# Substitutions in a minibinder against an EF-Tu-like domain

The starting design is a 75-residue minibinder that lays a helix across its target's strands and pairs one of its own strands with a target loop. The target is a translation elongation factor EF-Tu-like domain-containing protein from Bacteroidota, possibly just one domain of it.

Starting binder: NDERLFARIARRFEAGAAVDFPLDLGEGYSMDVRAFTPEEALDILLLAERWMEREGVPPSAQFRRALAVLRRLAQ

Target: MGKAFGTDSQSTAVTAKYTIKDTFKITGRGLVLAGHIDEGIIYIGDFIEFNALDKRRKRKITGIEGIRKANPNKTNTGLLIKCEDENEIDELRTWRPDNEVGLIFKE

Predicted starting complex, target first:
């Protein structure tokens, strides 16, 4: 029973990769990571794990926005994430991601 | 026409209703703007504007007009 919660049973497979290029606040929604999906599929409710301002962070994706072209191959995508509080939103708005690659997990 | 679109958007926000409308960004790019308030919609457009600037996409006339309208409505 307790052993079932060992190290490997808590590891989840990366289901997508996302390059973070910018951050933005949307009034009434919170913080958006701007960038593009490198591989895989991202769903609302997934988690993104990334390094920002010397901290490894894992945050729930609560919304997805997209920009399309007439011939839509790869869309530019914004990921709304649930920050811990307003201080984190303000902090991440000052962050310059420099193409940080976020790893996507279902949990 | 754009004038009718933006008048409709303003009326929906005044009535407390959400908007959902397509917006031409320029150079064949577009997005659907879905928002409950002018402030939310404005921030969505500002996010798109930052992407356009990064990608070298000049804003369309419709996009510029939408920004102007939303800035006024978000006051």
């Amino acid at each position: 029973m307790g052993k079932a919660f060992g190290t490997d049973s808590q590891s989840t497979a990366v289901t997508a990769k996302y390059t973070i290029k910018d951050t933005f606040k949307i009034t009434g929604r919170g913080l958006v990571l701007a960038g593009h999906i490198d591989e895989g599929i991202i769903y609302i409710g997934d988690f993104i794990e990334f390094n920002a301002l010397d901290k490894r962070r894992k945050r729930k994706i609560t919304g997805i926005e997209g920009i399309r072209k007439a011939n839509p191959n790869k869309t530019n995508t914004g990921l709304l994430i649930k920050c811990e509080d307003e201080n984190e939103i303000d902090e991440l708005r000052t962050w310059r991601p420099d193409n940080e690659v976020g790893l996507i997990f279902k949990e | 026409n754009d004038e009718r679109l933006f008048a409709r958007i303003a009326r929906r926000f005044e009535a407390g209703a959400a908007v959902d409308f397509p917006l031409d960004l320029g150079e064949g790019y577009s997005m659907d703007v879905r928002a409950f308030t002018p402030e939310e919609a404005l921030d969505i457009l500002l996010l798109a504007e930052r992407w356009m600037e990064r990608e070298g996409v000049p804003p369309s006339a419709q996009f510029r007009r939408a920004l102007a309208v939303l800035r006024r409505l978000a006051q």

Target residues are always labelled as such, and all others belong to the binder. The binder's second helix covers target F24 and I26, with salt bridges to target D22 and R29 on either side. Its second strand runs beside target I67 and R68.

Every structure and every effect on binding here comes from a computational model, not from measurement. Each variant is built on and compared with the template, the best design so far.

## R34H/I44V

Problem: R34, in the second strand, hydrogen-bonds through its backbone to target R29, while I44, in the second helix, rests on target I26. What do smaller side chains do here?

Solution: The pair is predicted to strengthen binding and becomes the template. Both contacts survive. Elsewhere, a backbone hydrogen bond from E27 to target K69 appears, and one between G28 and target A70 disappears. These shifts do not clearly explain the gain.

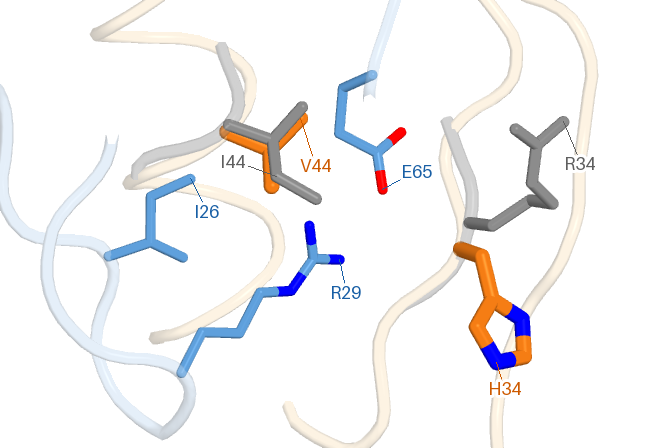
I44V and R34H near target I26 and R29, with old side chains gray, new ones orange and target residues blue. Here and below, any dashes link polar atoms that lie close in one sampled model; some don't hold up in repeat predictions, and the text doesn't count them.

## E27D/A35V

Problem: The backbone of loop residue E27 bonds to target K69, and strand residue A35 grazes target R29. How do a shorter acid and a branched side chain fare?

Solution: By the model, this variant is less likely to bind, so the template stays. D27 keeps the bond and adds a salt bridge to target K69, while V35 remains marginal. The contacts leave the decline unexplained.

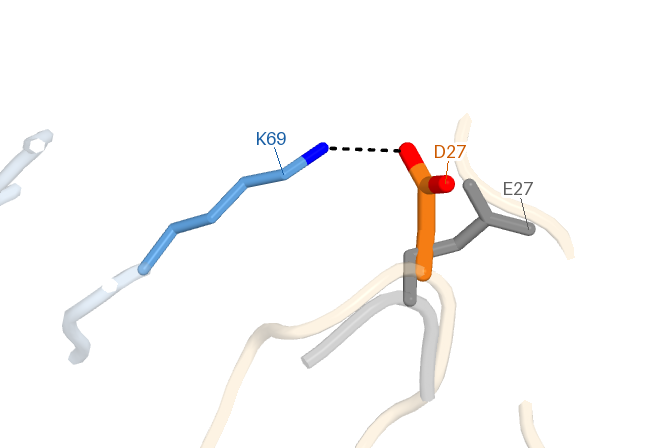
E27D beside target K69.

## E27N/Y29F/R50K

Problem: E27 bonds to target K69, and strand residue Y29 lies against target I67 and K69. Helix residue R50 pairs with target D22, bonds to the backbone of target T23 and touches target F24. Do conservative substitutions matter?

Solution: Together they are predicted to weaken binding and are dropped. N27 and F29 preserve their contacts, while K50 retains only target F24. The cost could lie with lysine, the lost charge at 27 or the missing hydroxyl at 29.

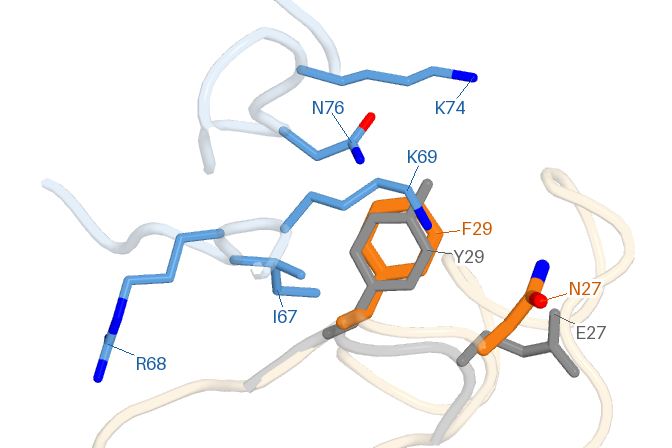
Y29F and E27N with target I67, R68 and K69.

## L46E/L47D/W51Y

Problem: Along the second helix, L46 touches target F24, L47 covers target F24, I26 and V32, and W51 meets target I67 and N76. What follows from two acids and a smaller ring?

Solution: Predicted binding weakens greatly, and the template stands. The model cannot place the binder reliably. Burying carboxylates against a hydrophobic patch is a likely cause, since they give up water without gaining a partner.

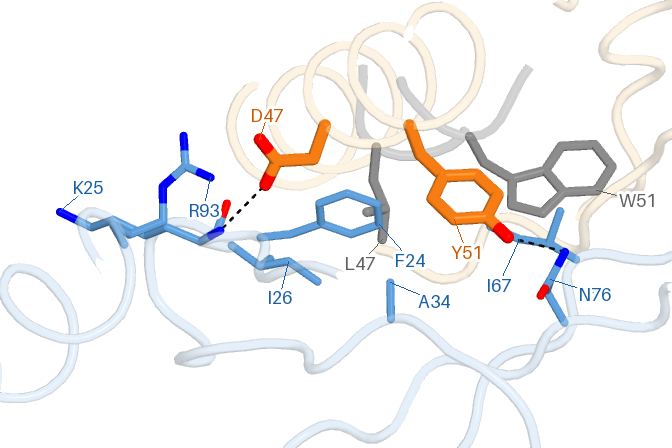
W51Y and L47D with target F24, I26, I67 and N76.

## M31A/D43Y/A48Y

Problem: Helix residue D43 touches target I26 and hydrogen-bonds to the backbone and side chain of target T27. Strand residue M31 skims target G66 and I67, and helix residue A48 skims target I67. What if M31 shrinks and the others become aromatic?

Solution: The model finds binding far less likely, and the variant is discarded. No dependable arrangement emerges. Tyrosine probably cannot reproduce the aspartate's hydrogen bonds, and a ring at 48 may crowd the interface.

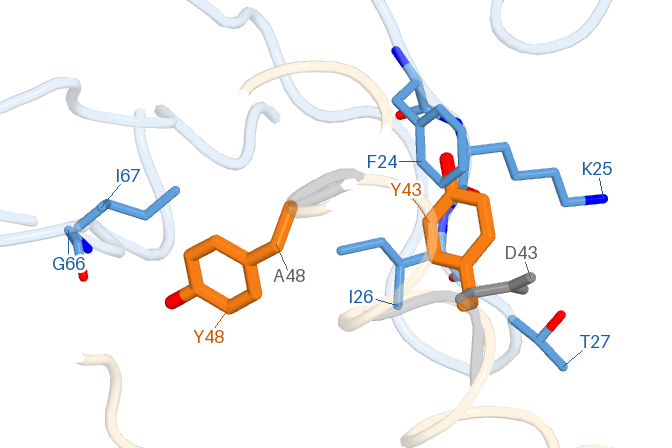
D43Y and A48Y laid onto the template's pose, near target I26, T27 and I67.

## L25N/G28L

Problem: L25, in the first strand, leans on target I67, and loop residue G28 brushes target R68 and K69. What happens when the first turns polar and the second gains a side chain?

Solution: A large weakening is predicted, so neither is kept. The binder's position becomes uncertain. Asparagine may cover target I67 poorly, and leucine may resist a backbone turn that glycine allows.

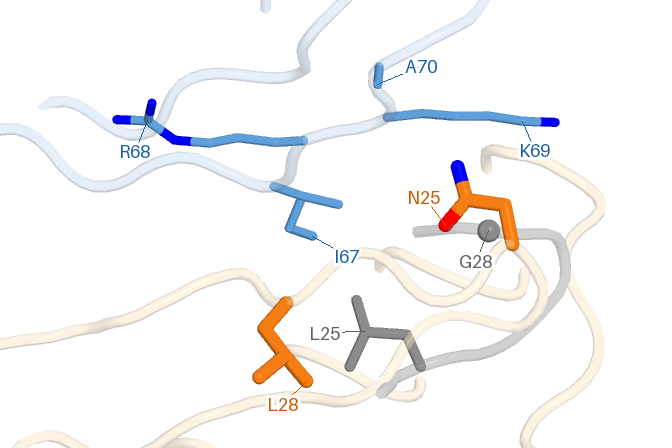
G28L and L25N overlaid on the template's pose, with target I67, R68 and K69.

## G28S/E39R

Problem: G28 sits at the fringe of target R68 and K69, while helix residue E39 touches target T27. How do a small polar residue and a charge reversal fare?

Solution: This variant is much less likely to bind, by the model, and is set aside. It has no reliable placement. The loop may need glycine, or R39 may be repelled by nearby target R29.

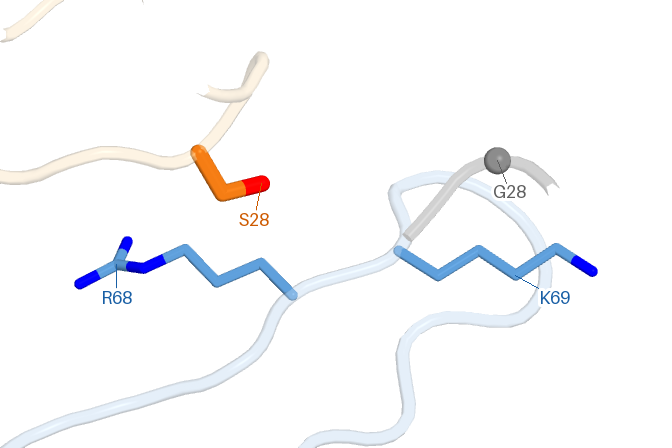
G28S placed on the template's pose, beside target R68 and K69.

## E40D/L47R/R50M

Problem: Helix residue E40 touches target T27 and pairs with target R29. L47 covers target F24, I26 and V32, and R50 engages target D22, T23 and F24. What comes of shortening the acid and moving the positive charge one turn?

Solution: The substitutions are predicted to weaken binding sharply, leaving the template unchanged. The model settles on no clear complex. Arginine in the hydrophobic patch is a plausible cause, though its effect is not isolated.

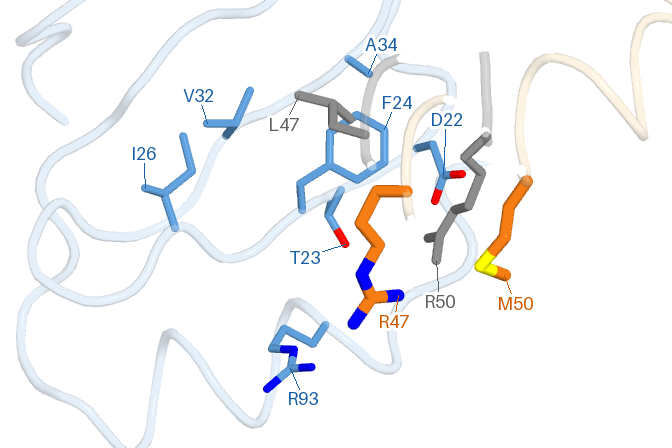
L47R and R50M with target D22, F24, I26 and V32.

## A35I/E39Y/R50L

Problem: A35 just reaches target R29, E39 rests on target T27, and R50 engages target D22, T23 and F24. What if all three become more hydrophobic?

Solution: Binding is less likely, by the model, and the template holds. With the binder's placement uncertain, contacts cannot tell us which substitution is responsible.

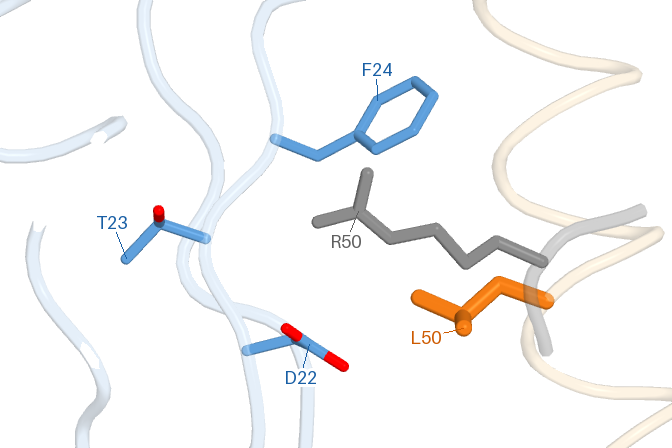
R50L with target D22, T23 and F24.

## A35K/W51Y

Problem: A35 lies at the edge of target R29, and W51 sits against target I67 and N76. What do lysine and tyrosine do in their places?

Solution: The model predicts much weaker binding, and both are dropped. No trustworthy pose results. Tyrosine may fill the site less fully than tryptophan, and K35 may bring like charges together at target R29.

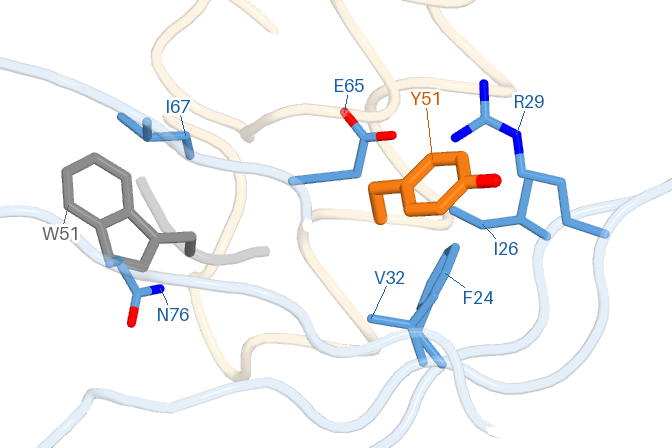
W51Y laid onto the template's pose, near target E65, I67 and N76.

## D20S/M31Q/F36R

Problem: Neither D20, in the first strand, nor loop residue F36 has a lasting target contact, and M31 only skims target G66 and I67. What do serine, glutamine and arginine bring?

Solution: They are predicted to strengthen binding greatly, and this variant becomes the template. Q31 now lies against target I67, R36 hydrogen-bonds to the backbone of target G28, and S20 still has no steady partner. The new contacts may secure both ends of the second strand, but no single substitution can take the credit.

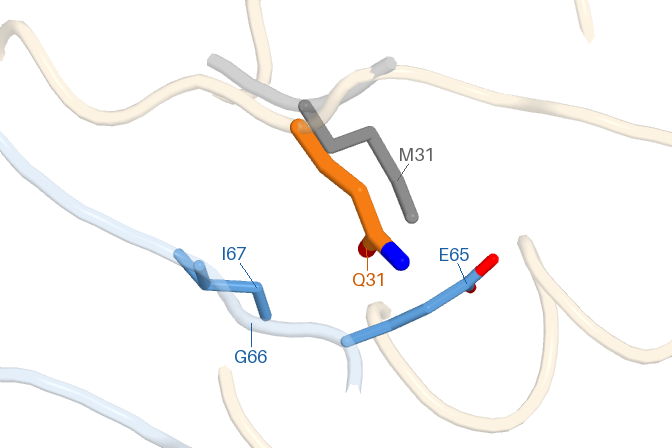
M31Q with target E65, G66 and I67.

## R50M/E55D/L70A

Problem: In the second helix, R50 pairs with target D22 and touches target F24, while E55 pairs with target K74. L70, in the third helix, has no consistent target contact. What follows from removing one charge and shortening all three?

Solution: By the model, this variant is more likely to bind, and it takes over as template. M50 gives up arginine's contacts and only grazes target A34. D55 forms a salt bridge with target K69 while touching target K74. W51 gains target A34 and a hydrogen bond to the backbone of target E65, and Y29 trades target K74 for target A70. Better seating of W51 may outweigh the lost contacts.

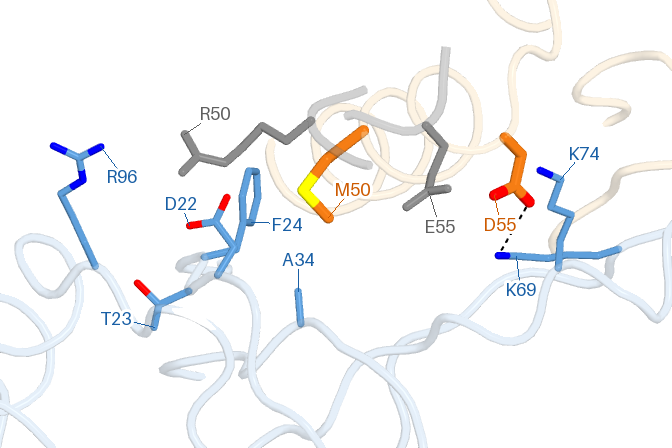
R50M and E55D with target D22, F24, A34, K69 and K74.

## L25D/E40L

Problem: L25 covers target I67, and E40 forms a salt bridge with target R29. What if the hydrophobic position turns acidic and the acidic one hydrophobic?

Solution: Predicted binding is far weaker, so the template stays. The binder adopts a different pose, with D25 lacking a steady partner and L40 against target K21, D22 and T75. Removing two well-matched contacts probably undermines the original arrangement.

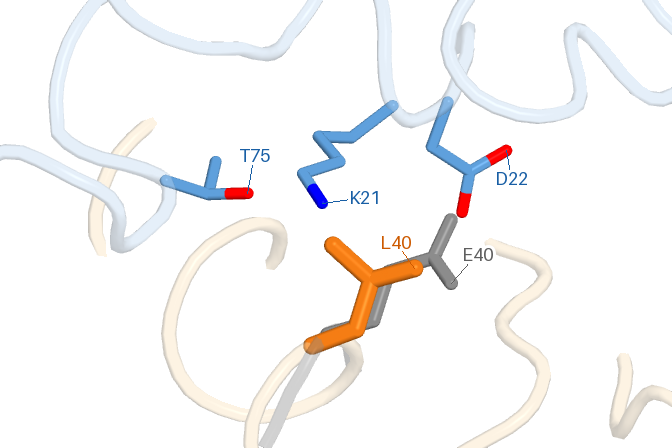
E40L near target K21, D22 and T75, with the template laid onto the variant's pose.

## L25I/S30Y/L46I

Problem: L25 touches target I67, L46 touches target F24, and S30 shares a backbone hydrogen bond with target R68. How do two leucine isomers and a ring on the pairing strand fare?

Solution: Binding becomes much less likely, by the model, and none is retained. The complex is poorly defined. Isoleucine branches closer to the backbone and may fit differently, or Y30 may disturb the strand pairing.

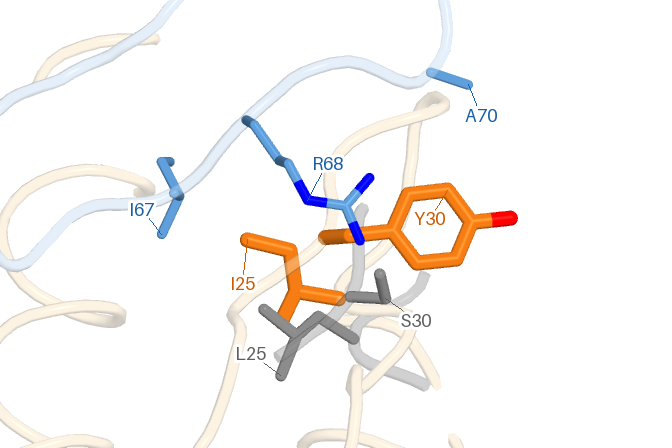
S30Y and L25I with target I67, R68 and A70.

## L25F/Q31M/L46V

Problem: L25 and Q31 both lie against target I67, and L46 against target F24. What happens with a ring at 25, the original methionine at 31 and a smaller residue at 46?

Solution: The set is predicted to weaken binding greatly and is dropped. All three keep their partners, but L47 loses target V32, Y29 loses target A70, and W51 loses its hydrogen bond to target E65. New contacts, including W51 with target G66, apparently fail to compensate for the altered seating.

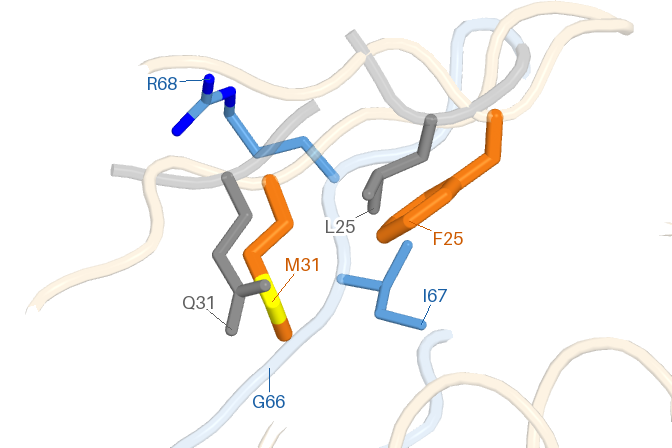
Q31M and L25F with target G66, I67 and R68.

## A48V/M50R

Problem: A48 makes glancing contact with target I67, as M50 does with target A34. What comes of enlarging the alanine and restoring the arginine?

Solution: The model makes binding far less likely, and the template remains. R50 regains target D22 and F24, and V48 stays marginal. Meanwhile Y29, Q31 and L47 lose target A70, I67 and V32, respectively. Either substitution may shift the binder, at a cost the recovered salt bridge does not repay.

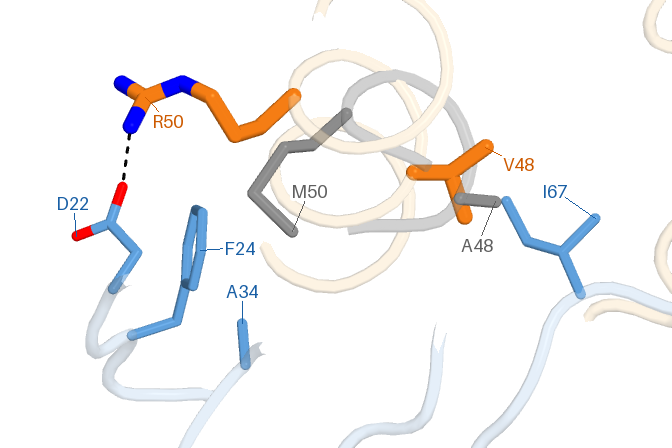
M50R and A48V with target D22, F24, A34 and I67.

## D43W/A48I/R54Q

Problem: D43 touches target I26 and bonds to target T27, A48 skims target I67, and helix residue R54 pairs with target D22. What do added bulk and fewer charges do?

Solution: A steep loss of binding is predicted, and the variant is discarded. The model finds no convincing placement. Lost polar contacts at both ends of the helix, perhaps with crowding, are a likely reason.

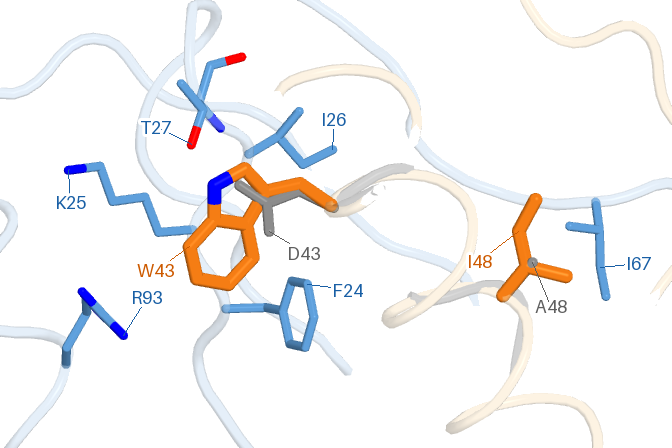
D43W and A48I overlaid on the template's pose, near target I26, T27 and I67.

## G28D/D43S/R54K

Problem: G28 brushes target R68, K69 and A70, D43 bonds to target T27, and R54 pairs with target D22. How do three polar replacements fare?

Solution: They are predicted to weaken binding greatly, and the template stands. The binder's position is again unresolved. Serine may be too short to replace aspartate's bonds, and the loop may miss its glycine.

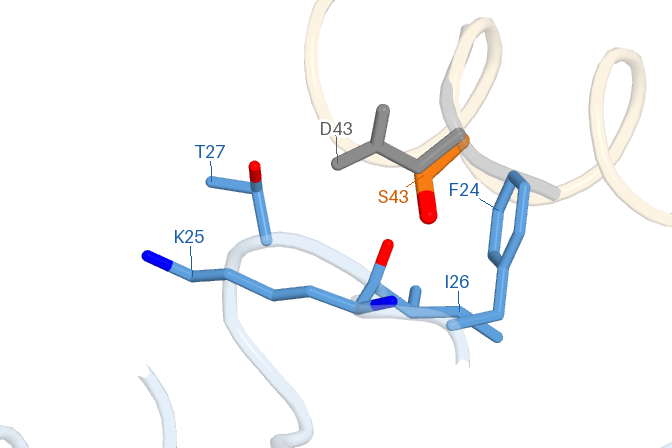
D43S placed on the template's pose, with target I26 and T27.

## What this target wants from a binder

The best design carries D20S/M31Q/R34H/F36R/I44V/R50M/E55D/L70A. By the model, it is far more likely to bind than the start, and its interface is confidently predicted.

Final binder: NDERLFARIARRFEAGAAVSFPLDLGEGYSQDVHARTPEEALDVLLLAEMWMERDGVPPSAQFRRALAVARRLAQ

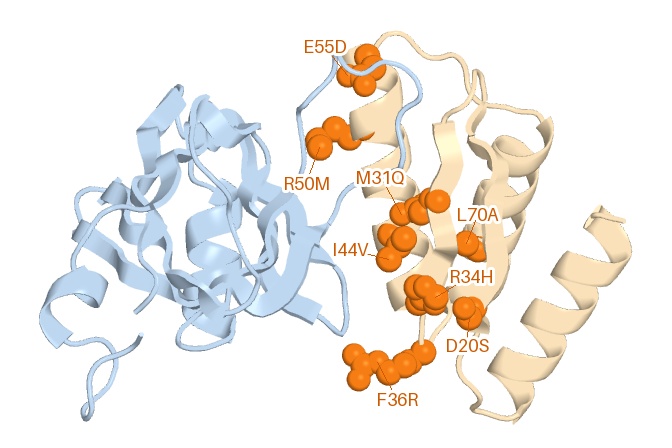
The final complex, with the target pale blue, the binder pale orange and side chains that differ from the start as orange spheres.

The predictions favor a hydrophobic helix face, with V44, L46 and L47 over target F24, I26 and V32, and the large ring of W51 among target A34, I67 and N76. Charged residues border this face: D43 bonds to target T27, while E40, R54 and D55 pair with target R29, D22 and K69, respectively.

Along the strands, they favor L25, Y29 and Q31 around target I67, with the S30 backbone and the acid D32 holding target R68. Loop residue R36 adds a hydrogen bond to the backbone of target G28.

Because the substitutions come in groups, the cautions are inferences. The predictions disfavor charge at 47, a smaller ring at 51, extra bulk at 35 or 48, and replacement of L25, G28, D43 or L46. They do not require a salt bridge at 50, and appear to favor a well-seated helix and strand over an extra charge pair.